The target was a bacterial protein containing a PIN domain, a compact fold often found in ribonucleases. Its binding site was a patch of helices and loops that mixed nonpolar side chains with charged and polar ones.

Target sequence: MTARFGIDTSILVRLVTGDPEDGFEHCVRRLTALIEREDAEVFASNQVIGETYIALQHHYGVSKPDARAALASVLKSGLVAPLNGAGVFAALEAGAGCGLLDRLIADDYRRAELTTLTLDRKMGGLPQVRRL

The starting design was a helical minibinder of 78 residues: MKKLIEYLEKKYKKDQEEIFGKDFETKEEAGKYLIEKYPELKEGLTAREIKEKLLEKIPGKPLLTGFLAYQVQDYKNN

Computed backbone of the complex, before any changes:
Amino acid sequence: MTARFGIDTSILVRLVTGDPEDGFEHCVRRLTALIEREDAEVFASNQVIGETYIALQHHYGVSKPDARAALASVLKSGLVAPLNGAGVFAALEAGAGCGLLDRLIADDYRRAELTTLTLDRKMGGLPQVRRL
Amino acid sequence: MKKLIEYLEKKYKKDQEEIFGKDFETKEEAGKYLIEKYPELKEGLTAREIKEKLLEKIPGKPLLTGFLAYQVQDYKNN
Repeated sequence: MTARFGIDTSILVRLVTGDPEDGFEHCVRRLTALIEREDAEVFASNQVIGETYIALQHHYGVSKPDARAALASVLKSGLVAPLNGAGVFAALEAGAGCGLLDRLIADDYRRAELTTLTLDRKMGGLPQVRRL
Repeated sequence: MKKLIEYLEKKYKKDQEEIFGKDFETKEEAGKYLIEKYPELKEGLTAREIKEKLLEKIPGKPLLTGFLAYQVQDYKNN
């Protein structure tokens, strides 16, 4: 039976930034061991992805496009997968319209088979999202 | 912010050489090769389903197969 784990923001930030180096190396080594030796699957939720996106900008001064690209790279690395599946990559690649956090909110509700209600015109343009 | 990929590439390169007799210079090359080798991957599969099928072909390499699944999916979407 495959064990399934979720990581928190502290781990994802370290995987994306490589900072601090010893924390990064610890995370990579331990997650690799879980996957290879214990047949585990490791996931990051939309909340963790969104929190990391904000942290990269505010604590590391990373631009929005660079933060999106770095997150996509880590989530395609084989070490951590997006909990909601590959649809998150469309959200990370979107260059116009509403921002990433709105897209992640809508994605969480979409996965739960809900229609998102919003007051935001731009967000209302997303699939399965309706203006209130 | 390339540190994770640089860290993992050495491992993946070794594994790919052992399994396929080559490493891949681009994700496009990897995706194309895998779809040609395993035509069942062309169908509308999720990345998770692609990973599961790849694990059947490459048992014991769950980290590599997770990585390759996204290479395949990216190729199909482009």

All structures and effects on binding described here were computed by a prediction model, and none was measured in a laboratory.

At the outset, the binder's first helix set L4 against target F24, V74 and L79, while Y12 hydrogen-bonded to the backbone of target S77. In the third helix, R48 paired with target E41. The fourth helix placed L63 against target I35, E36, G78 and L79, F67 against target S77, and Y70 against target K76 and F89. Each variant was compared with the best design up to that point, the parent sequence.

The first variant, R48->Y/E52->K/F67->Y, was predicted to bind more tightly. Binder R48 had formed its salt bridge close to the positive charge of target R4. Tyrosine removed that likely repulsion and hydrogen-bonded to target E41, while the new K52 took over the salt bridge. Binder Y67 lay against target S77, as phenylalanine had. Better charge matching was a plausible explanation, though no mutation was tested alone. All three entered the parent sequence.

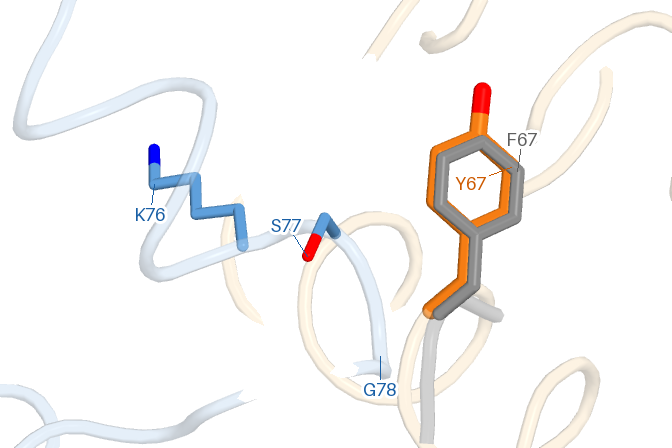
Binder F67->Y beside target K76, S77 and G78, with the old side chain in gray, the new one in orange and target residues in blue. Throughout, dashed lines are the polar contacts of just the one model drawn; only those that persist from model to model count as bonds in the text.

With Y12->F/E56->K/I58->F, predicted affinity fell. Phenylalanine lacks tyrosine's hydroxyl, so binder position 12 lost its hydrogen bond to the backbone of target S77 and only grazed that residue. Positions 56 and 58 had no lasting contact before or after, making the missing bond the likeliest cause. The parent sequence stayed as it was.

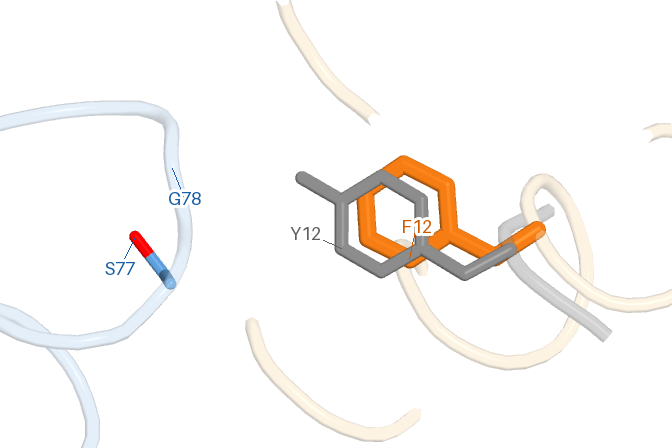
Binder Y12->F near target S77 and G78.

K2->S/L63->I left predicted affinity about the same. Isoleucine kept leucine's contacts with target T32, I35 and E36 and exchanged L79 for G78, suggesting that this patch accepted either branched, nonpolar shape. Near the binder's N terminus, S2 only brushed target S73 and V74. The variant was not adopted.

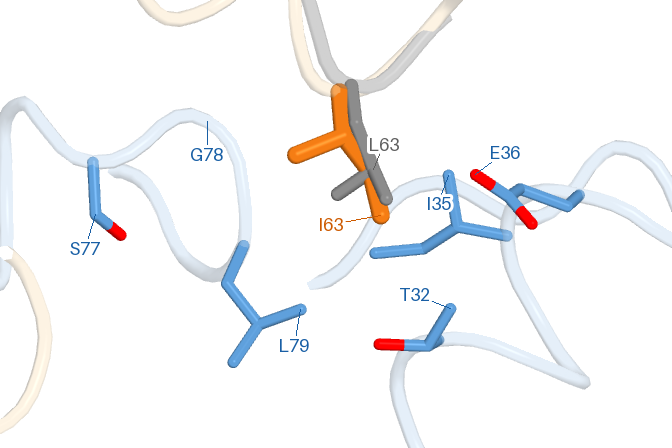
Binder L63->I among target T32, I35, E36, G78 and L79.

Next came K3->T/Y7->M/L8->V/L63->Q, and the modelled interface deteriorated. In the first helix, T3 lost lysine's contact with target F24 and the shorter V8 scarcely reached target S77, although M7 touched both F24 and V28. Binder Q63 gained a hydrogen bond to target T32 but left target I35. The new bond may not have repaid the lost packing, and the set was dropped.

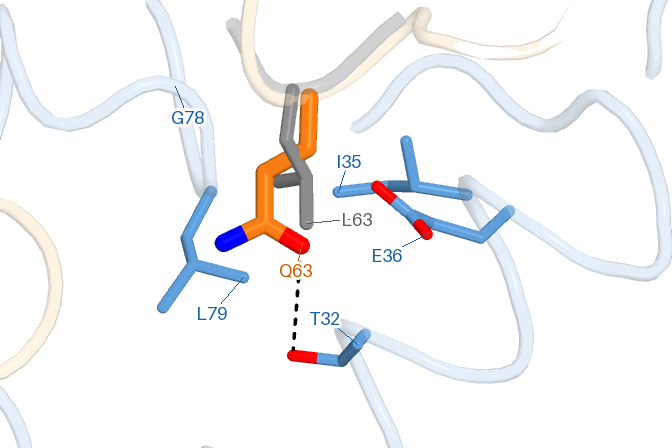
Binder L63->Q with target T32, I35, E36, G78 and L79.

L4->Y/K51->Q/L63->A/Y67->E was expected to reduce affinity sharply, and the binder could no longer be placed reliably on the target. In the parent sequence, L4 and L63 had covered largely nonpolar patches, K51 had paired with target E41, and Y67 had rested on target S77. Crowding one patch, underfilling the other and altering charges could each have hurt, but there were no dependable new contacts to examine.

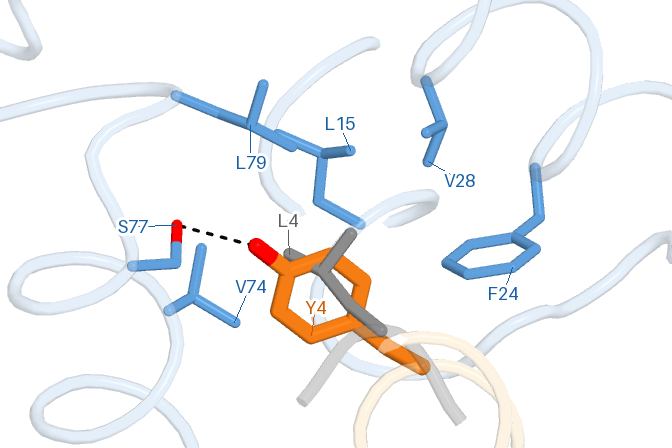
Binder L4->Y with target L15, F24, V28, V74, S77 and L79.

For I35->L/L63->I, predicted affinity held steady. The binder's own residue 35, in its second helix, made no stable contact in either form. Binder I63 again touched target G78 in place of L79, supporting the idea that leucine and isoleucine were nearly interchangeable here. The parent sequence was retained.

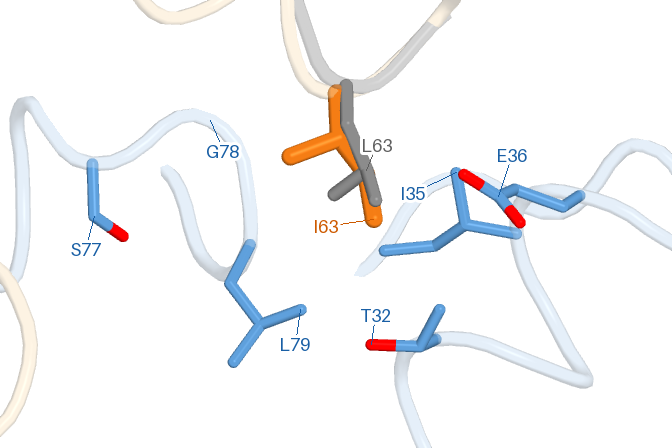
Binder L63->I facing target T32, I35, E36 and the loop from S77 to L79.

Under Y7->K/L63->D/D74->Y, predicted affinity dropped steeply and no trustworthy binding arrangement emerged. Binder Y7 had leaned on target V28, and D74 had formed a salt bridge with target K76 that tyrosine could not supply. Aspartate at position 63 would also have brought a negative charge beside target I35 and E36, probably a poor match for both the nonpolar neighbour and the acidic one.

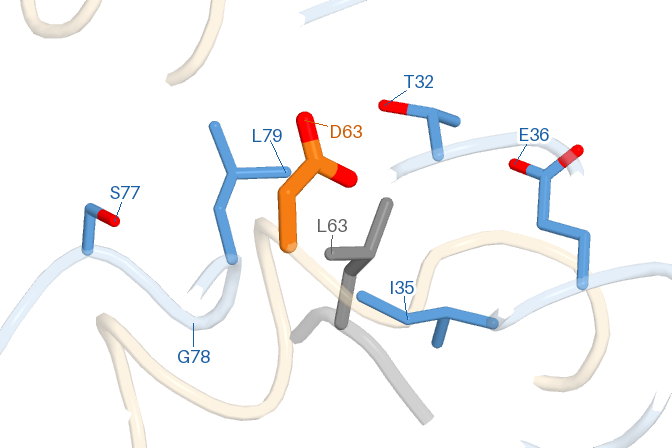
Binder L63->D with target T32, I35, E36, G78 and L79.

The pair I5->V/L8->A was predicted to bind much more weakly. Both mutations shortened nonpolar side chains on the first helix. Binder I5 had rested against target S73 and L8 against target S77, but their replacements hardly reached those serines. The helix seemed to need bulk at one or both positions, whether to meet the target or to support the binder's fold.

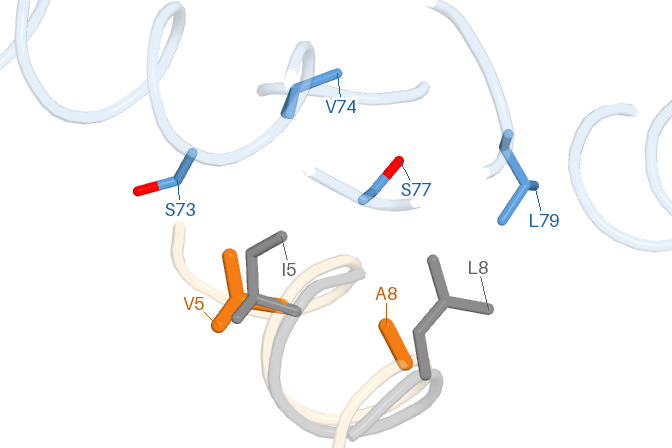
Binder I5->V/L8->A opposite target S73, V74, S77 and L79.

K32->E/P62->S/Y67->F/D74->Y brought a large decrease in predicted affinity. Binder S62 kept proline's contact with target I35, lost E36 and found a hydrogen bond to target D39. F67 still met target S77, and binder position 32 stayed out of contact. Y74 gave up the salt bridge to target K76 with nothing in return, a plausible cost that could not be separated from the other changes.

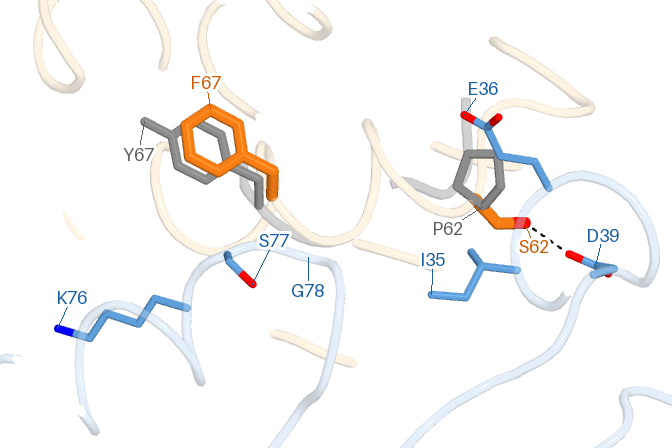
Binder Y67->F/P62->S with target I35, E36, D39, K76, S77 and G78.

With M1->R/L4->G/Y67->F/Y70->D, the modelled interface deteriorated severely, leaving the binder's position uncertain. Glycine removed the side chain that had sat among target F24, V74 and L79, and it also tends to loosen helices. Aspartate replaced the ring that had covered target K76 and F89, and arginine replaced a methionine that had touched target V62 and A70. So much lost nonpolar surface probably contributed.

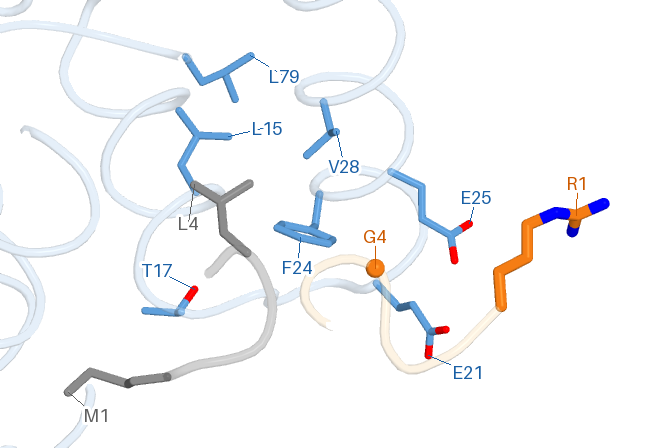
Binder L4->G/M1->R, laid onto the parent's pose, near target L15, T17, E21, F24, V28 and L79.

The variant K52->H/Y67->M/Q73->A was expected to reduce affinity greatly. Histidine, mostly uncharged at neutral pH, turned the salt bridge with target E41 into a hydrogen bond, and binder Y48 lost its own hydrogen bond to that glutamate. M67 still touched target S77, while A73 lost a faint contact with target A86. A weaker hold on E41, the missing ring at position 67, or both may have been responsible.

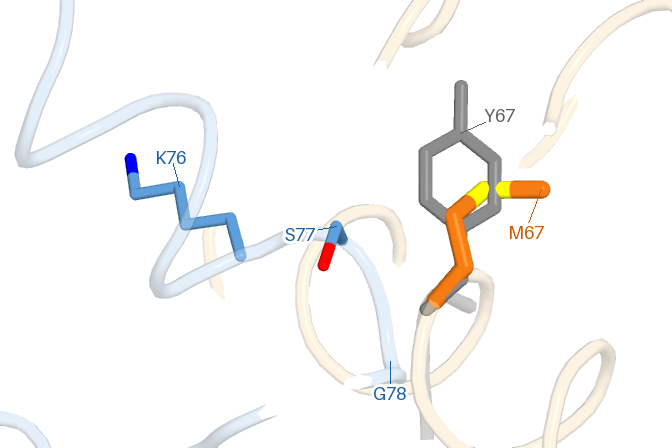
Binder Y67->M beside target K76, S77 and G78.

With K2->S/L63->I/T65->S/Q73->L, predicted affinity rose. Binder S2 and I63 made the same contacts as when that pair alone had been neutral, which pointed to the added fourth-helix mutations, perhaps acting together with the pair. Yet position 65 had no stable target contact, and L73 only skimmed target A86, as glutamine had. The contacts did not explain the gain. All four mutations joined the parent sequence.

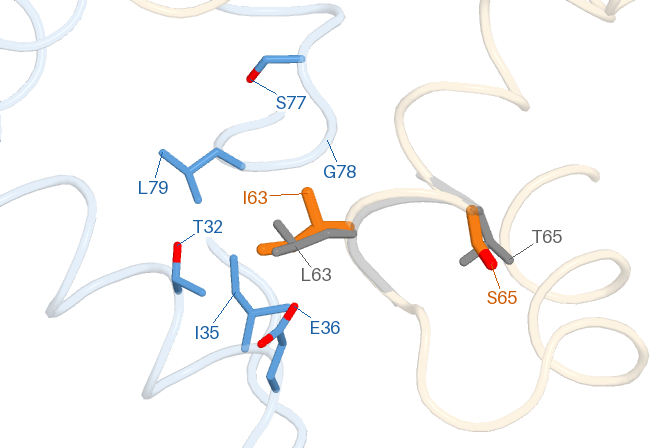
Binder L63->I/T65->S with target T32, I35, E36, G78 and L79.

Built on that new parent sequence, S2->T/A47->G/I63->L was predicted to bind more weakly. Binder T2 reached target A70, and L63 switched back from target G78 to L79. Position 47 had no steady contact, but glycine there may have destabilized the third helix, which carried the residues facing target E41. None of these mutations was kept.

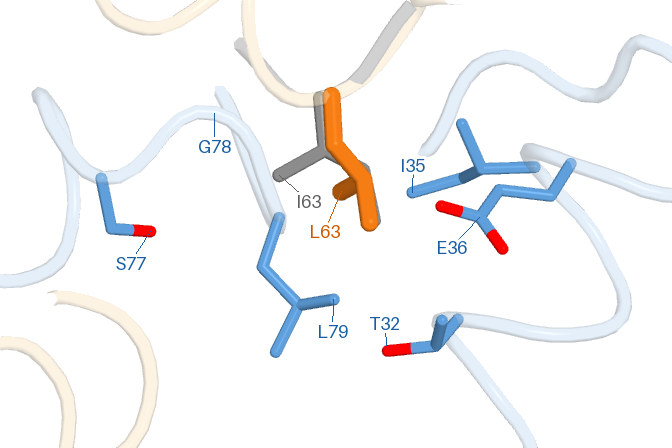
Binder I63->L among target T32, I35, E36, G78 and L79.

Y33->K/I63->R/Y67->F lowered predicted affinity substantially. Binder R63 hydrogen-bonded to the backbone of target S77 but lost isoleucine's contacts with target T32 and E36. Binder Y12 meanwhile lost its bond to that backbone, and K11 its salt bridge to target E36. Since F67 stayed on target S77 and position 33 remained out of contact, the long, charged arginine may have been what unsettled its neighbours.

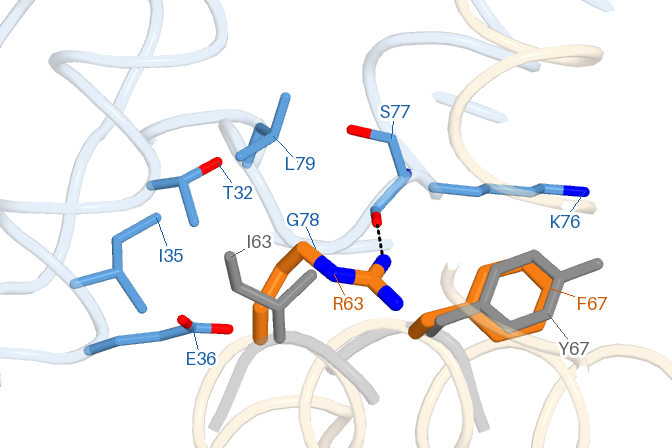
Binder I63->R/Y67->F with target T32, I35, E36 and K76 through L79.

For S2->F/L8->V/Y12->A, predicted affinity decreased. Where serine had made only glancing contact, F2 spread across target A69, A70 and S73, and V8 met target S77. Alanine at position 12, however, could not bond to the S77 backbone, and binder L4 and Y7 slipped off target L79 and F24, respectively. Extra packing at the edge apparently did not offset these losses.

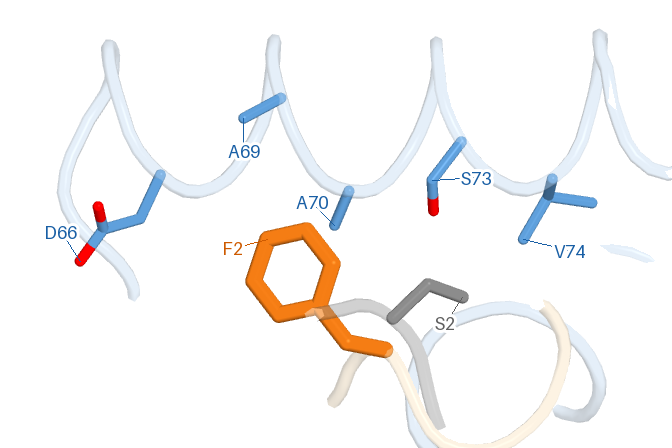
Binder S2->F beside target D66, A69, A70, S73 and V74.

E17->K/D23->P/G44->N made no appreciable difference to predicted affinity. Binder position 17 lay in the first helix and the other two in loops, and none engaged the target before or after. Even a charge reversal seemed tolerable away from the interface. The parent sequence was left unchanged.

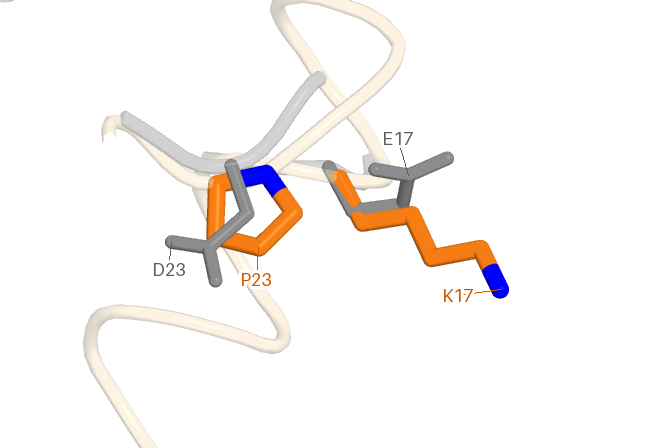
Binder E17->K/D23->P, with no target residue close enough to be drawn.

With S2->Y/K3->L/L4->F, the modelled interface deteriorated markedly. Binder F4 kept leucine's partners and added target L15 and V28, but neither Y2 nor L3 held a contact. Binder Y7 also left target F24, and K52 lost its salt bridge to target E41. The larger ring may have shifted the binder, so that touching more residues locally came at a cost elsewhere.

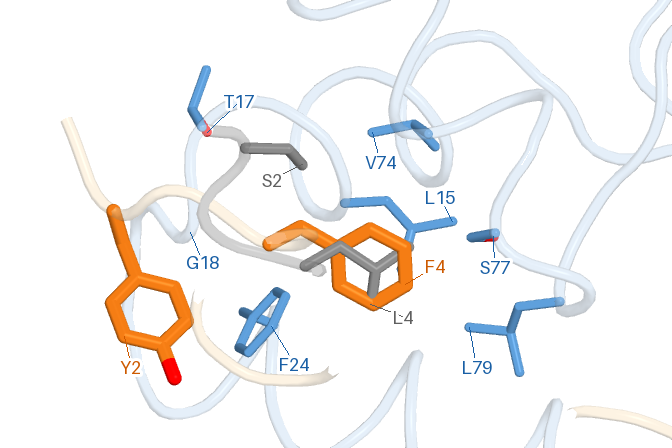
Binder L4->F/S2->Y near target L15, T17, G18, F24, V74, S77 and L79.

I19->A/D23->P was expected to enhance affinity. Neither binder position touched the target steadily, and the only new proximity, between binder D15 and target E36, brought like charges together, so the contacts offered no explanation. Alanine favors helices and proline can stiffen loops, which might have helped the binder hold its shape. Both mutations were carried into the parent sequence.

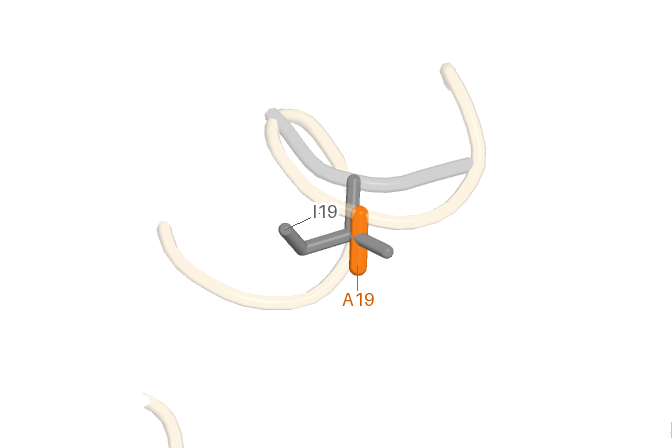
Binder I19->A, with no target residue near enough to be shown.

L8->G/Y70->I caused a steep fall in predicted affinity, with no reliable placement of the binder. L8 had only lightly touched target V28 and S77, but glycine could have weakened the first helix. Isoleucine also lacked the broad ring that Y70 had laid against target K76 and F89. Either change might have mattered, and neither was kept.

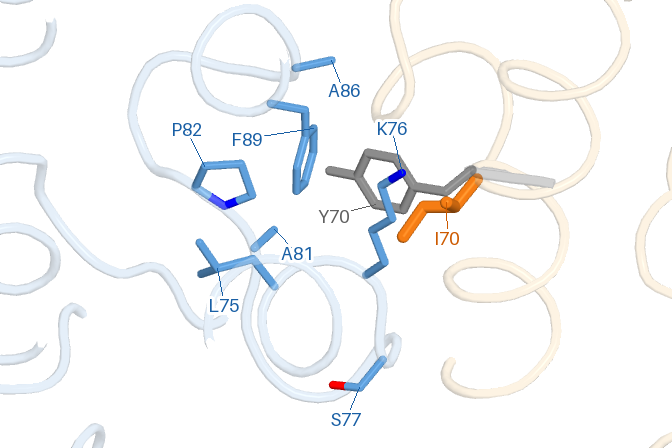
Binder Y70->I, laid onto the parent's pose, near target L75, K76, S77, P82, A86 and F89.

The best design overall carried K2->S/I19->A/D23->P/R48->Y/E52->K/L63->I/T65->S/F67->Y/Q73->L. It was predicted to bind far more tightly than the starting design, and its interface was modelled with confidence.

Final sequence: MSKLIEYLEKKYKKDQEEAFGKPFETKEEAGKYLIEKYPELKEGLTAYEIKKKLLEKIPGKPILSGYLAYQVLDYKNN

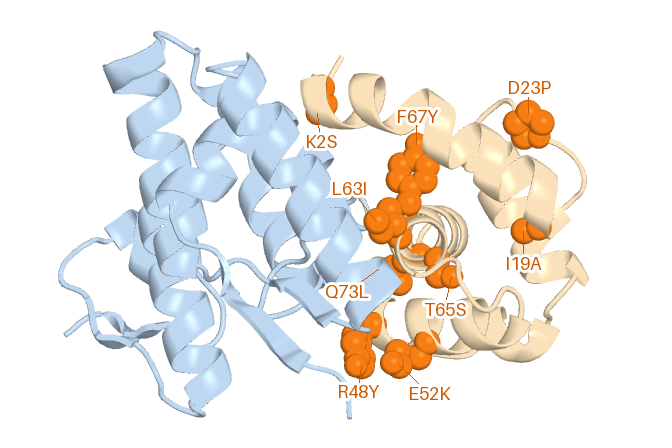
The whole final complex, with the target in pale blue, the binder in pale orange and side chains that differ from the start as orange spheres.

Taken together, the predictions favored a binder that covered the target's S77 to L79 loop and the neighbouring helices with well-fitted nonpolar and aromatic side chains. On the first helix, that meant leucine at position 4 against target F24, V28, V74 and L79, supported by Y7 and by sizeable aliphatic residues at 5 and 8. On the fourth, it meant isoleucine or leucine at 63 against target T32 and I35, and tyrosines at 67 and 70 against target S77, K76 and F89.

Around that packing, the predictions favored matched polar partners: binder Y12 for the backbone of target S77, binder Y48, K51 and K52 for target E41, binder K11 for target E36, and binder D74 for target K76. They disfavored variants with glycine in a helix, an aromatic ring at position 4, a tiny, polar or charged residue at 63, or the loss of the Y12 hydroxyl, the Y70 ring or those salt bridges. Because the mutations came in groups, these preferences at single positions remained inferences.